# Mutating an antibody Fv against a bacterial hemoglobin-like protein

Target, a bacterial hemoglobin-like protein: MQTLYDQLGGEQKVRELADAFYDVMDTNERAKTIRALHPKNLDASREKFFMFLSGWLGGPPLYVNHFGHPRLRARHLPFPIGEKERDEWMLCMREAMNRVGLNDLVKAQLEGAFFRTADFMRNQG

Starting Fv, numbered sequentially along each chain: VH: EVQLLESGGGLVQPGGSLRLSCAASGFDLDDYPMMWVRQAPGKGLEWVSSILYSETVIFYADTVKGRFTISRDNSKNTLYLQMNSLRAEDTAVYYCARMDFEDENVIDYWGQGTLVTVSS VL: QSALTQPASVSGSPGQSITISCTGTSSDIGYFVLLSWYQQHPGKAPKLMIYDVSPASSGVSNRFSGSKSGNTASLTISGLQAEDEADYYCSSFGSKFKQVFGTGTKVTVL

This is the structural model for those sequences.
């Protein structure tokens, strides 16, 4: 069975997804709270997120190869992340998946997995 | 080359006010979280305040909350600490510091500090 | 306000290894909390030496190493040299969005 990485369309599509995610976060007023937790310049965020998604979806482990273990919860501890921030994160990801044209079955699989990952980052009730 | 240069320290009476400045060069101030850390003479490091990427996410130590205000002016690439209602316990060298929360969750650059003395 | 607890002083002779401990609550130094170490010479600003358990990049000797287990972190300086005489602070960003510093340790080279 193909990985989700392969099903999405490999490196180019995963990069498009990472870029669309941050494009939505940068422009959508409903994502203001999560946007405020990111630098003004999102270029590094885009690249790191692409590298993370690559390995996370079953493609090349680019993030681990460059930066080591992600330690997602530890790295997010300095940022106030509650249910509002999680939901805004999901709003950005859901819209990004629509913009890059993922089919409905792939979107459904990814939505559940992304929600679990984003919810794991919460450090407020 | 990243540099942080504090200024504005001096001698002030209790109840007085001072504004500290930290001029940043070699990076854009609004791309990094910033903080003020102080050190009383002969004592250890004490965190004072942090400002994340936007001016809407700000934290203060309990000992200064309500009296100190952190802010930044991105057009001048300068971080500020407005200190009001100063007390003798606020006497310290004040350091401006840059944080890197994306990779290391560390304080990667420090200024050389500016001395604030609160004395009658 | 919470602080990380360090011994007030540690001493050693040139060439020896010394270890500085740093202890706190699980919210300040537990498994999910990244910890760093800073060196401060008299009259100077602190300098980042260790992030997590690894030396900071260039400019920090591999004689410095870190470890963390449970709610205790340790900084080890091997091959102690005169220039290592300084104050050392552990620090973390705890769950309450506050930077926490250790009480500080003065290292004396005998």
């Amino acid at each position: 069975m193909q990985t989700l990485y392969d099903q999405l369309g490999g490196e180019q599509k995963v990069r498009e997804l990472a870029d669309a995610f941050y494009d939505v976060m940068d422009t959508n007023e409903r994502a203001k709270t999560i946007r405020a937790l990111h630098p003004k310049n999102l270029d590094a965020s885009r690249e790191k997120f692409f590298m993370f998604l690559s390995g996370w979806l079953g493609g090349p482990p680019l993030y681990v190869n460059h930066f080591g273990h992600p330690r997602l919860r530890a790295r997010h501890l300095p940022f106030p992340i509650g249910e509002k921030e999680r939901d805004e994160w999901m709003l950005c990801m859901r819209e990004a998946m629509n913009r890059v044209g993922l089919n409905d079955l792939v979107k459904a699989q990814l939505e559940g997995a992304f929600f679990r990952t984003a919810d794991f980052m919460r450090n407020q009730g | 080359e990243v540099q942080l240069l504090e200024s504005g320290g001096g001698l002030v009476q209790p109840g007085g006010s001072l504004r500290l400045s930290c001029a940043a060069s070699g990076f854009d101030l609004d791309d990094y979280p910033m903080m003020w850390v102080r050190q009383a003479p002969g004592k250890g490091l004490e965190w004072v305040s942090s400002i994340l990427y936007s001016e809407t996410v700000i934290f203060y130590a309990d000992t200064v909350k309500g009296r100190f205000t952190i802010s930044r002016d991105n057009s001048k690439n300068t971080l500020y600490l407005q200190m009001n209602s100063l007390r003798a316990e606020d006497t310290a060298v004040y350091y401006c510091a840059r944080m890197d929360f994306e990779d290391e969750n560390v304080i990667d650059y420090w200024g050389q500090g500016t001395l604030v003395t609160v004395s009658s | 306000q919470s602080a990380l607890t360090q011994p007030a002083s540690v001493s050693g002779s040139p060439g020896q290894s010394i270890t500085i401990s740093c202890t706190g609550t699980s919210s300040d130094i537990g498994y999910f909390v990244l910890l760093s170490w800073y060196q401060q010479h008299p009259g100077k600003a602190p300098k980042l030496m260790i992030y997590d358990v690894s030396p900071a990049s260039s400019g920090v000797s591999n004689r410095f190493s870190g470890s963390k287990s449970g709610n205790t972190a340790s900084l080890t300086i091997s091959g102690l040299q005169a220039e290592d005489e300084a104050d050392y602070y552990c620090s973390s960003f705890g769950s309450k969005f506050k930077q926490v510093f250790g009480t500080g340790t003065k290292v004396t080279v005998l």

Nothing was assayed; all structures and effects on binding are a model's predictions.

## The VL loops, CDR-H2 and CDR-H3

Trial 1 was VL V33E, and the predicted complex was more stable. In CDR-L1, valine had rested against target L77, while glutamate lay against target A74. An acid plausibly suits this area, near target R71 and R75, although it formed no salt bridge. The mutation was kept.

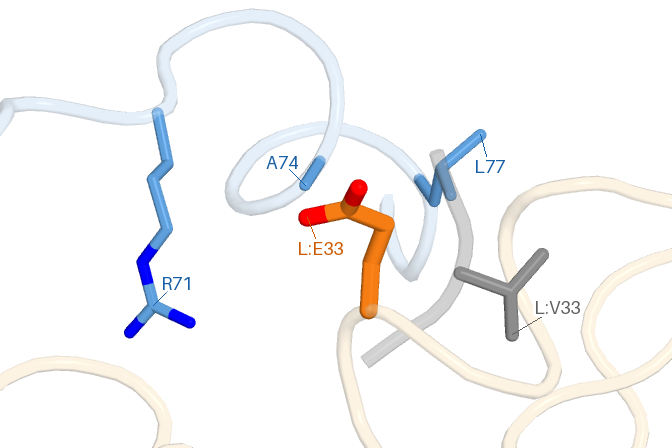
VL V33E with target R71, A74 and L77, showing the old side chain in gray, the new one in orange and target residues in blue. The close-ups each come from a single predicted structure, whose polar contacts are dashed; the text counts only contacts that most of the models share.

Trial 2 combined VH V57Y with VL Y31I/F93V, and predicted binding increased. The tyrosine in CDR-H2 kept valine's contacts with target L37 and P80 and also reached A36. In CDR-L3, VL V93 held target P78 but gave up L77, while VL K96 and F97 gained backbone hydrogen bonds to that proline. VL position 31 made no lasting contact either way. Broader packing or a better-seated loop could explain the gain, and all three mutations were carried forward.

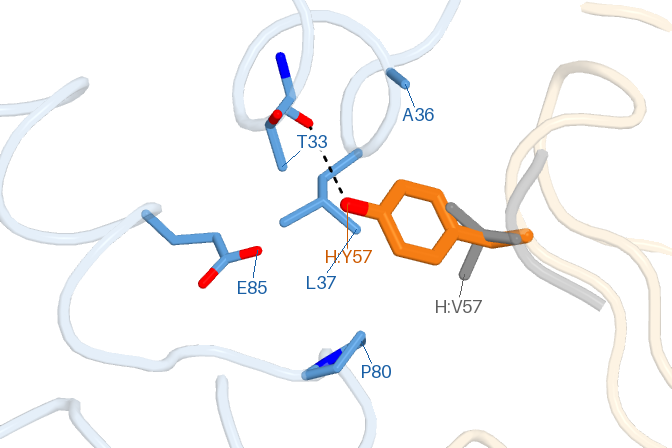
VH V57Y with target T33, A36, L37, P80 and E85.

Trial 3 paired VH N105T with VL P55K, and the modelled hold on the target was tighter. VH position 105, in CDR-H3, went from grazing target R75 to grazing P78. In CDR-L2, lysine replaced a proline with no steady contact and hydrogen-bonded to the backbone of target F67, despite the like charge of target R71 nearby. VL D52 also gained a salt bridge to target R75. That points toward CDR-L2, though neither mutation was tried alone. Both were kept.

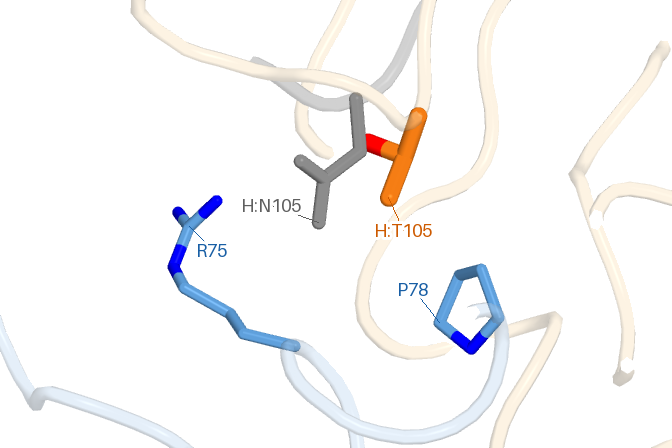
VH N105T with target R75 and P78.

## CDR-H1, CDR-L1 and CDR-L3

In trial 4, VH D30W/N105V would describe the heavy chain relative to the start; relative to the best design so far, the mutations were VH D30W/T105V and VL L34V. They severely undermined the predicted interaction. Tryptophan in CDR-H1 preserved the packing and backbone hydrogen bond with target K40, but could not replace aspartate's salt bridge. VL L34 had lain against target A74 and R75, whereas the shorter valine only brushed A74. VH position 105 stayed marginal. Lost charge pairing and lost packing may both have mattered.

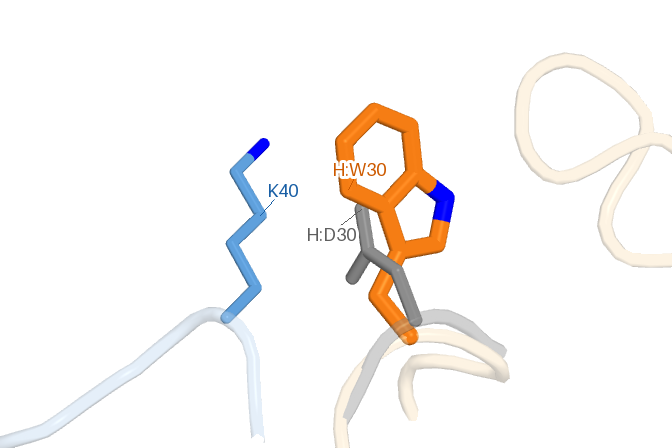
VH D30W beside target K40.

Trial 5, VL K96N/K98R, left predicted binding about as it was. VL position 96 bonded to target P78 through its backbone, which asparagine did just as lysine had, and position 98 engaged the target with neither side chain. The pair was not kept.

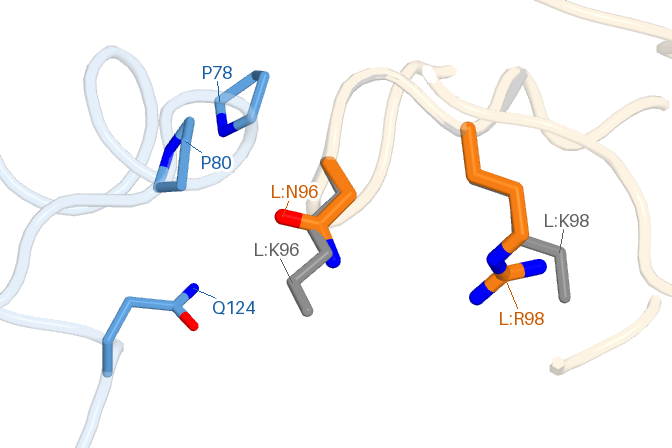
VL K96N/K98R with target P78, P80 and Q124.

## CDR-H2 and the end of CDR-L1

Trial 6 set VH Y57G against the best design so far, and the latter was by far the better predicted binder. By this stage the tyrosine packed against target A36, L37 and P80 and hydrogen-bonded to target E85 and the T33 backbone. Glycine lost all of this, and VH T56 also let go of target A36. As a lone mutation, this tied the loss directly to position 57, though added loop flexibility may have contributed.

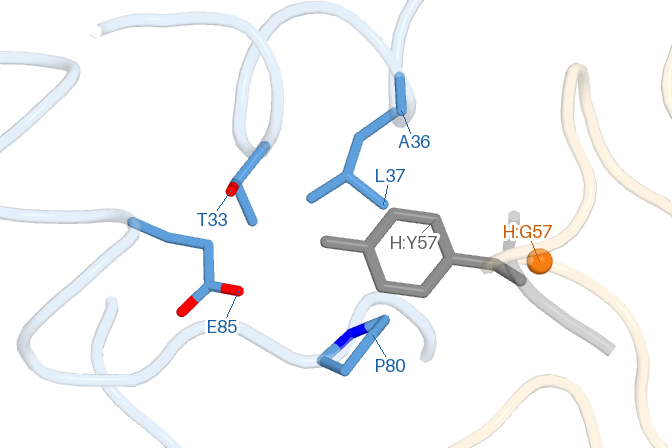
VH Y57G with target T33, A36, L37, P80 and E85.

Following VH L52I/Y53Q and VL L34F in trial 7, the computed complex was far less stable. Beforehand, VH Y53 had covered target L37, H38 and P39, VH L52 had skimmed target L37 and F79, and VL L34 had contacted target A74 and R75. The variant could not be placed reliably on the target, so there were no new contacts to explain the result.

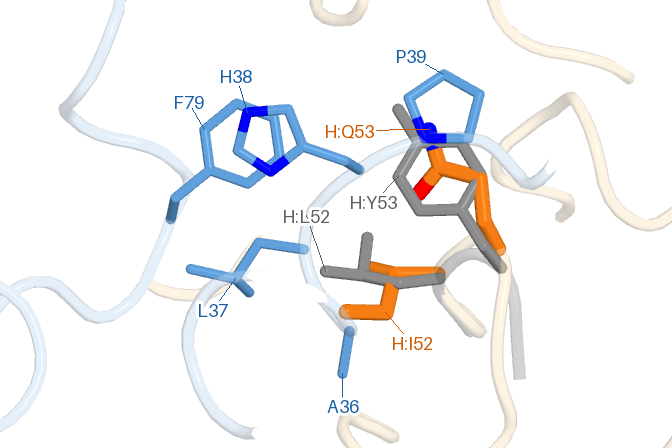
VH L52I/Y53Q with target A36, L37, H38, P39 and F79.

Trial 8 was VH Y53P/E104L, and predicted binding decreased sharply. Proline retained only target P39 from the tyrosine's three partners. The CDR-H3 leucine reached target F79, where glutamate had made no steady contact. That addition apparently could not offset losing the broad aromatic face, and proline may also have strained the loop.

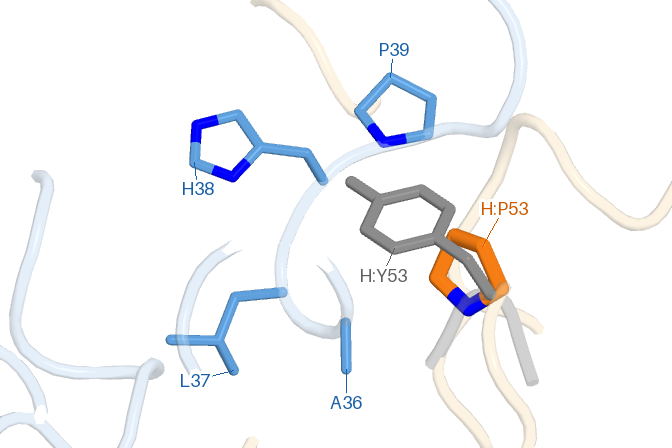
VH Y53P with target A36, L37, H38 and P39.

With VL L35I in trial 9, the modelled hold was neither clearly tighter nor looser. Neither isomer made lasting contact with the target from this CDR-L1 position, so the best design so far stayed unchanged.

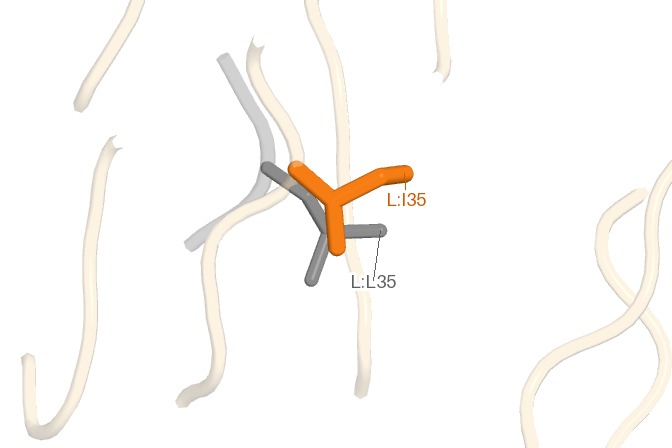
VL L35I, with no target residue near enough to draw.

## The surfaces facing target K40, L37 and R75

Trial 10 introduced VH D30L/Y57F and VL S95L, which undermined the predicted interaction. Phenylalanine kept the ring's packing but, lacking the hydroxyl, lost the hydrogen bonds to target T33 and E85. VH L30 lost the salt bridge to target K40, although VH D28 picked one up, perhaps softening the damage. VL L95 traded serine's packing against target L77 for several glancing contacts.

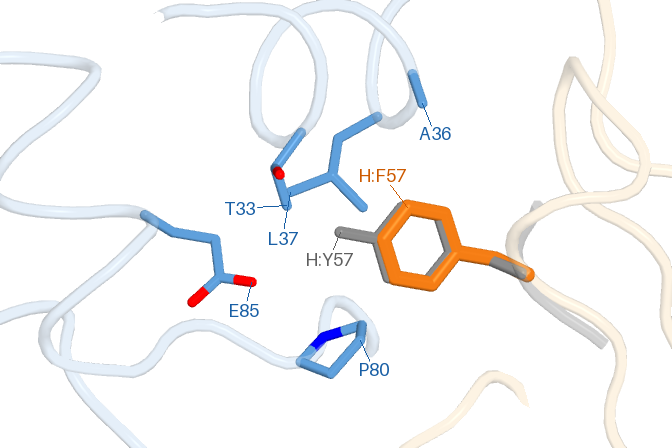
VH Y57F with target T33, A36, L37, P80 and E85.

Trial 11, VH D30Y/Y57W, greatly weakened predicted binding. VH Y30 still leaned on target K40, but without the salt bridge or backbone hydrogen bond. Tryptophan covered target A36, L37 and P80 yet reproduced neither of VH Y57's hydrogen bonds. Packing survived at both sites, suggesting that the polar contacts were what the variant missed.

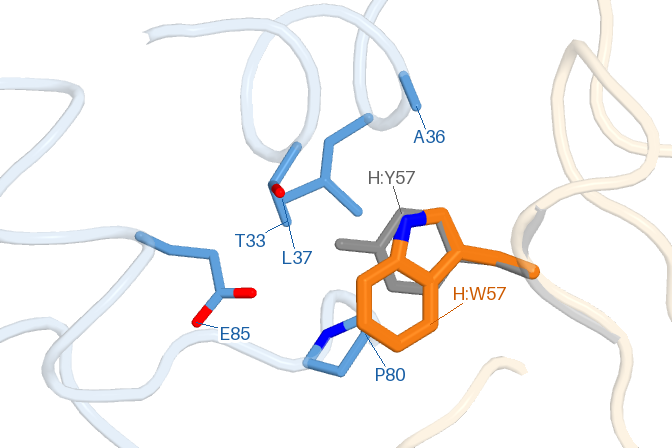
VH Y57W with target T33, A36, L37, P80 and E85.

Trial 12 compared VH D30W plus VL L34E with the best design so far, and the variant was much the poorer predicted binder. The glutamate gave up leucine's contact with target A74 and formed salt bridges to target R71 and R75. However, VL D52 lost its own bridge to R75, and tryptophan again removed the one to target K40. The new charge pairs thus partly replaced an existing one, and their value could not be separated from the VH mutation.

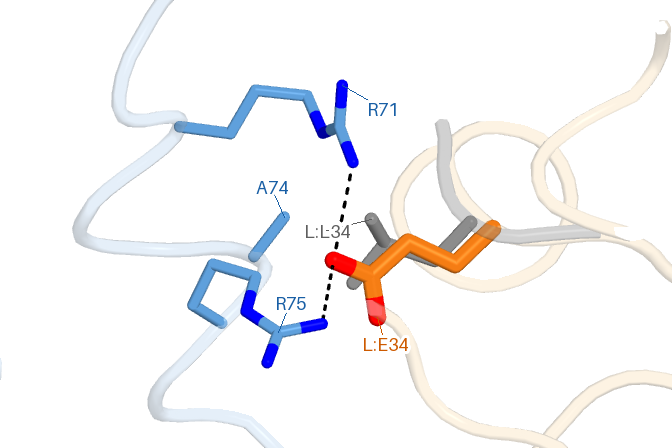
VL L34E with target R71, A74 and R75.

After VH Y53F/Y57L in trial 13, the modelled complex was much less stable. Phenylalanine kept the contacts with target L37, H38 and P39. Leucine held only target L37, losing A36, P80 and both hydrogen bonds, which made position 57 the likelier cause.

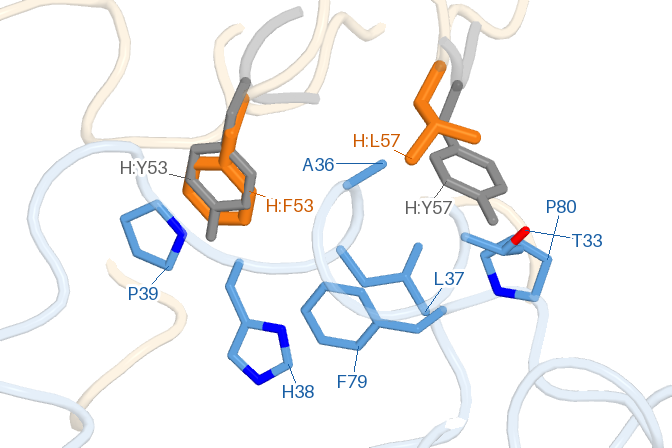
VH Y53F/Y57L with target residues including T33, A36, L37, H38, P39 and P80.

## The VL face along target R71 to P78

Trial 14 was VL D52N/V93G, and predicted binding fell steeply. Neutral asparagine lost aspartate's salt bridges to target R71 and R75, while glycine lost valine's packing against target P78. VL E33 and L34 also shed contacts with those arginines. Either mutation could have been costly.

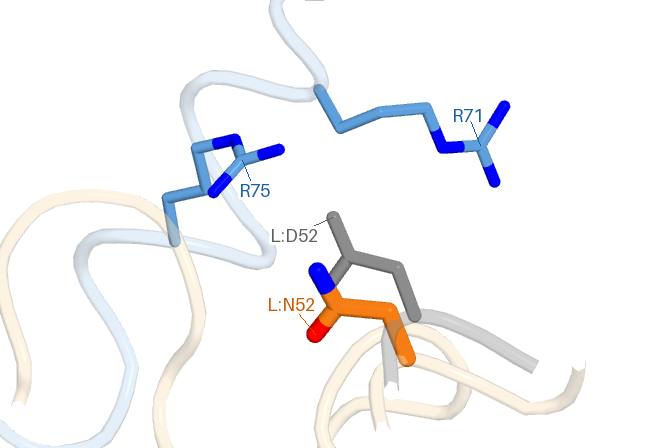
VL D52N with target R71 and R75.

Trial 15 combined VH T56I with VL L34F/G94W, and the computed hold was about the same. Isoleucine contacted target A36 as threonine had, and tryptophan, like glycine, only brushed the target. Phenylalanine added target R71 to leucine's contacts, while VL D52 lost its bridge to target R75, so gains and losses may have cancelled. This tolerance of VL L34F hinted that trial 7's loss came from CDR-H2. None of the three was kept.

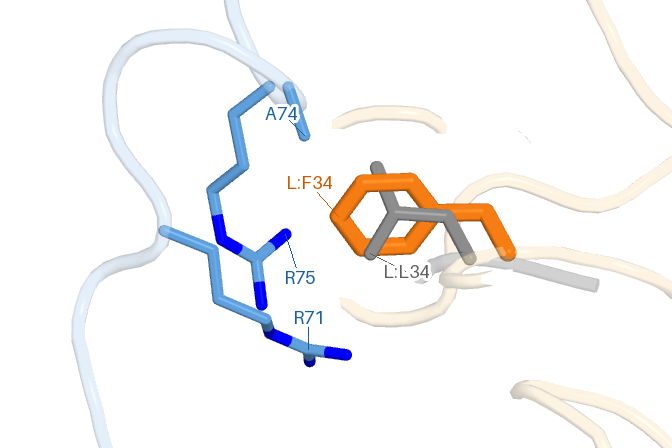
VL L34F with target R71, A74 and R75.

## What this target wants from a binder

The overall best was the trial 3 design, carrying VH V57Y/N105T and VL Y31I/V33E/P55K/F93V. It was predicted to bind far better than the start, with moderate confidence in the modelled interface.

Final Fv: VH: EVQLLESGGGLVQPGGSLRLSCAASGFDLDDYPMMWVRQAPGKGLEWVSSILYSETYIFYADTVKGRFTISRDNSKNTLYLQMNSLRAEDTAVYYCARMDFEDETVIDYWGQGTLVTVSS VL: QSALTQPASVSGSPGQSITISCTGTSSDIGIFELLSWYQQHPGKAPKLMIYDVSKASSGVSNRFSGSKSGNTASLTISGLQAEDEADYYCSSVGSKFKQVFGTGTKVTVL

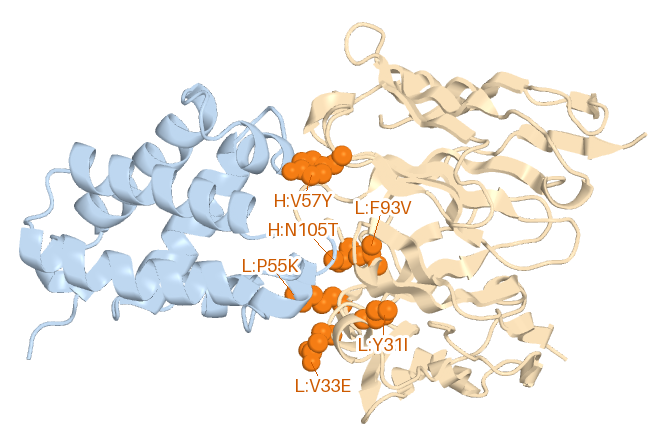
The whole final complex, with the target in pale blue, the binder in pale orange and side chains that differ from the start as orange spheres.

The predictions most clearly favored tyrosine at VH 57, with a ring to cover target A36, L37 and P80 and a hydroxyl for hydrogen bonding near T33 and E85. With less certainty, since these mutations came in groups, they favored an aromatic at VH 53 against target L37 to P39, aspartate at VH 30 for target K40, and aspartate at VL 52 for target R71 and R75.

Around that core, they favored glutamate at VL 33 and accommodated leucine or phenylalanine at VL 34. The best design also had lysine at VL 55 reaching the target F67 backbone, while VL V93 and the CDR-L3 backbone held target P78.

The changes to avoid, by these predictions, were replacing the salt-bridging aspartates with neutral residues, cutting contact side chains down to glycine or proline, and trading hydrogen bonds for bulk. Conservative swaps of side chains that did not engage the target offered no predicted gain.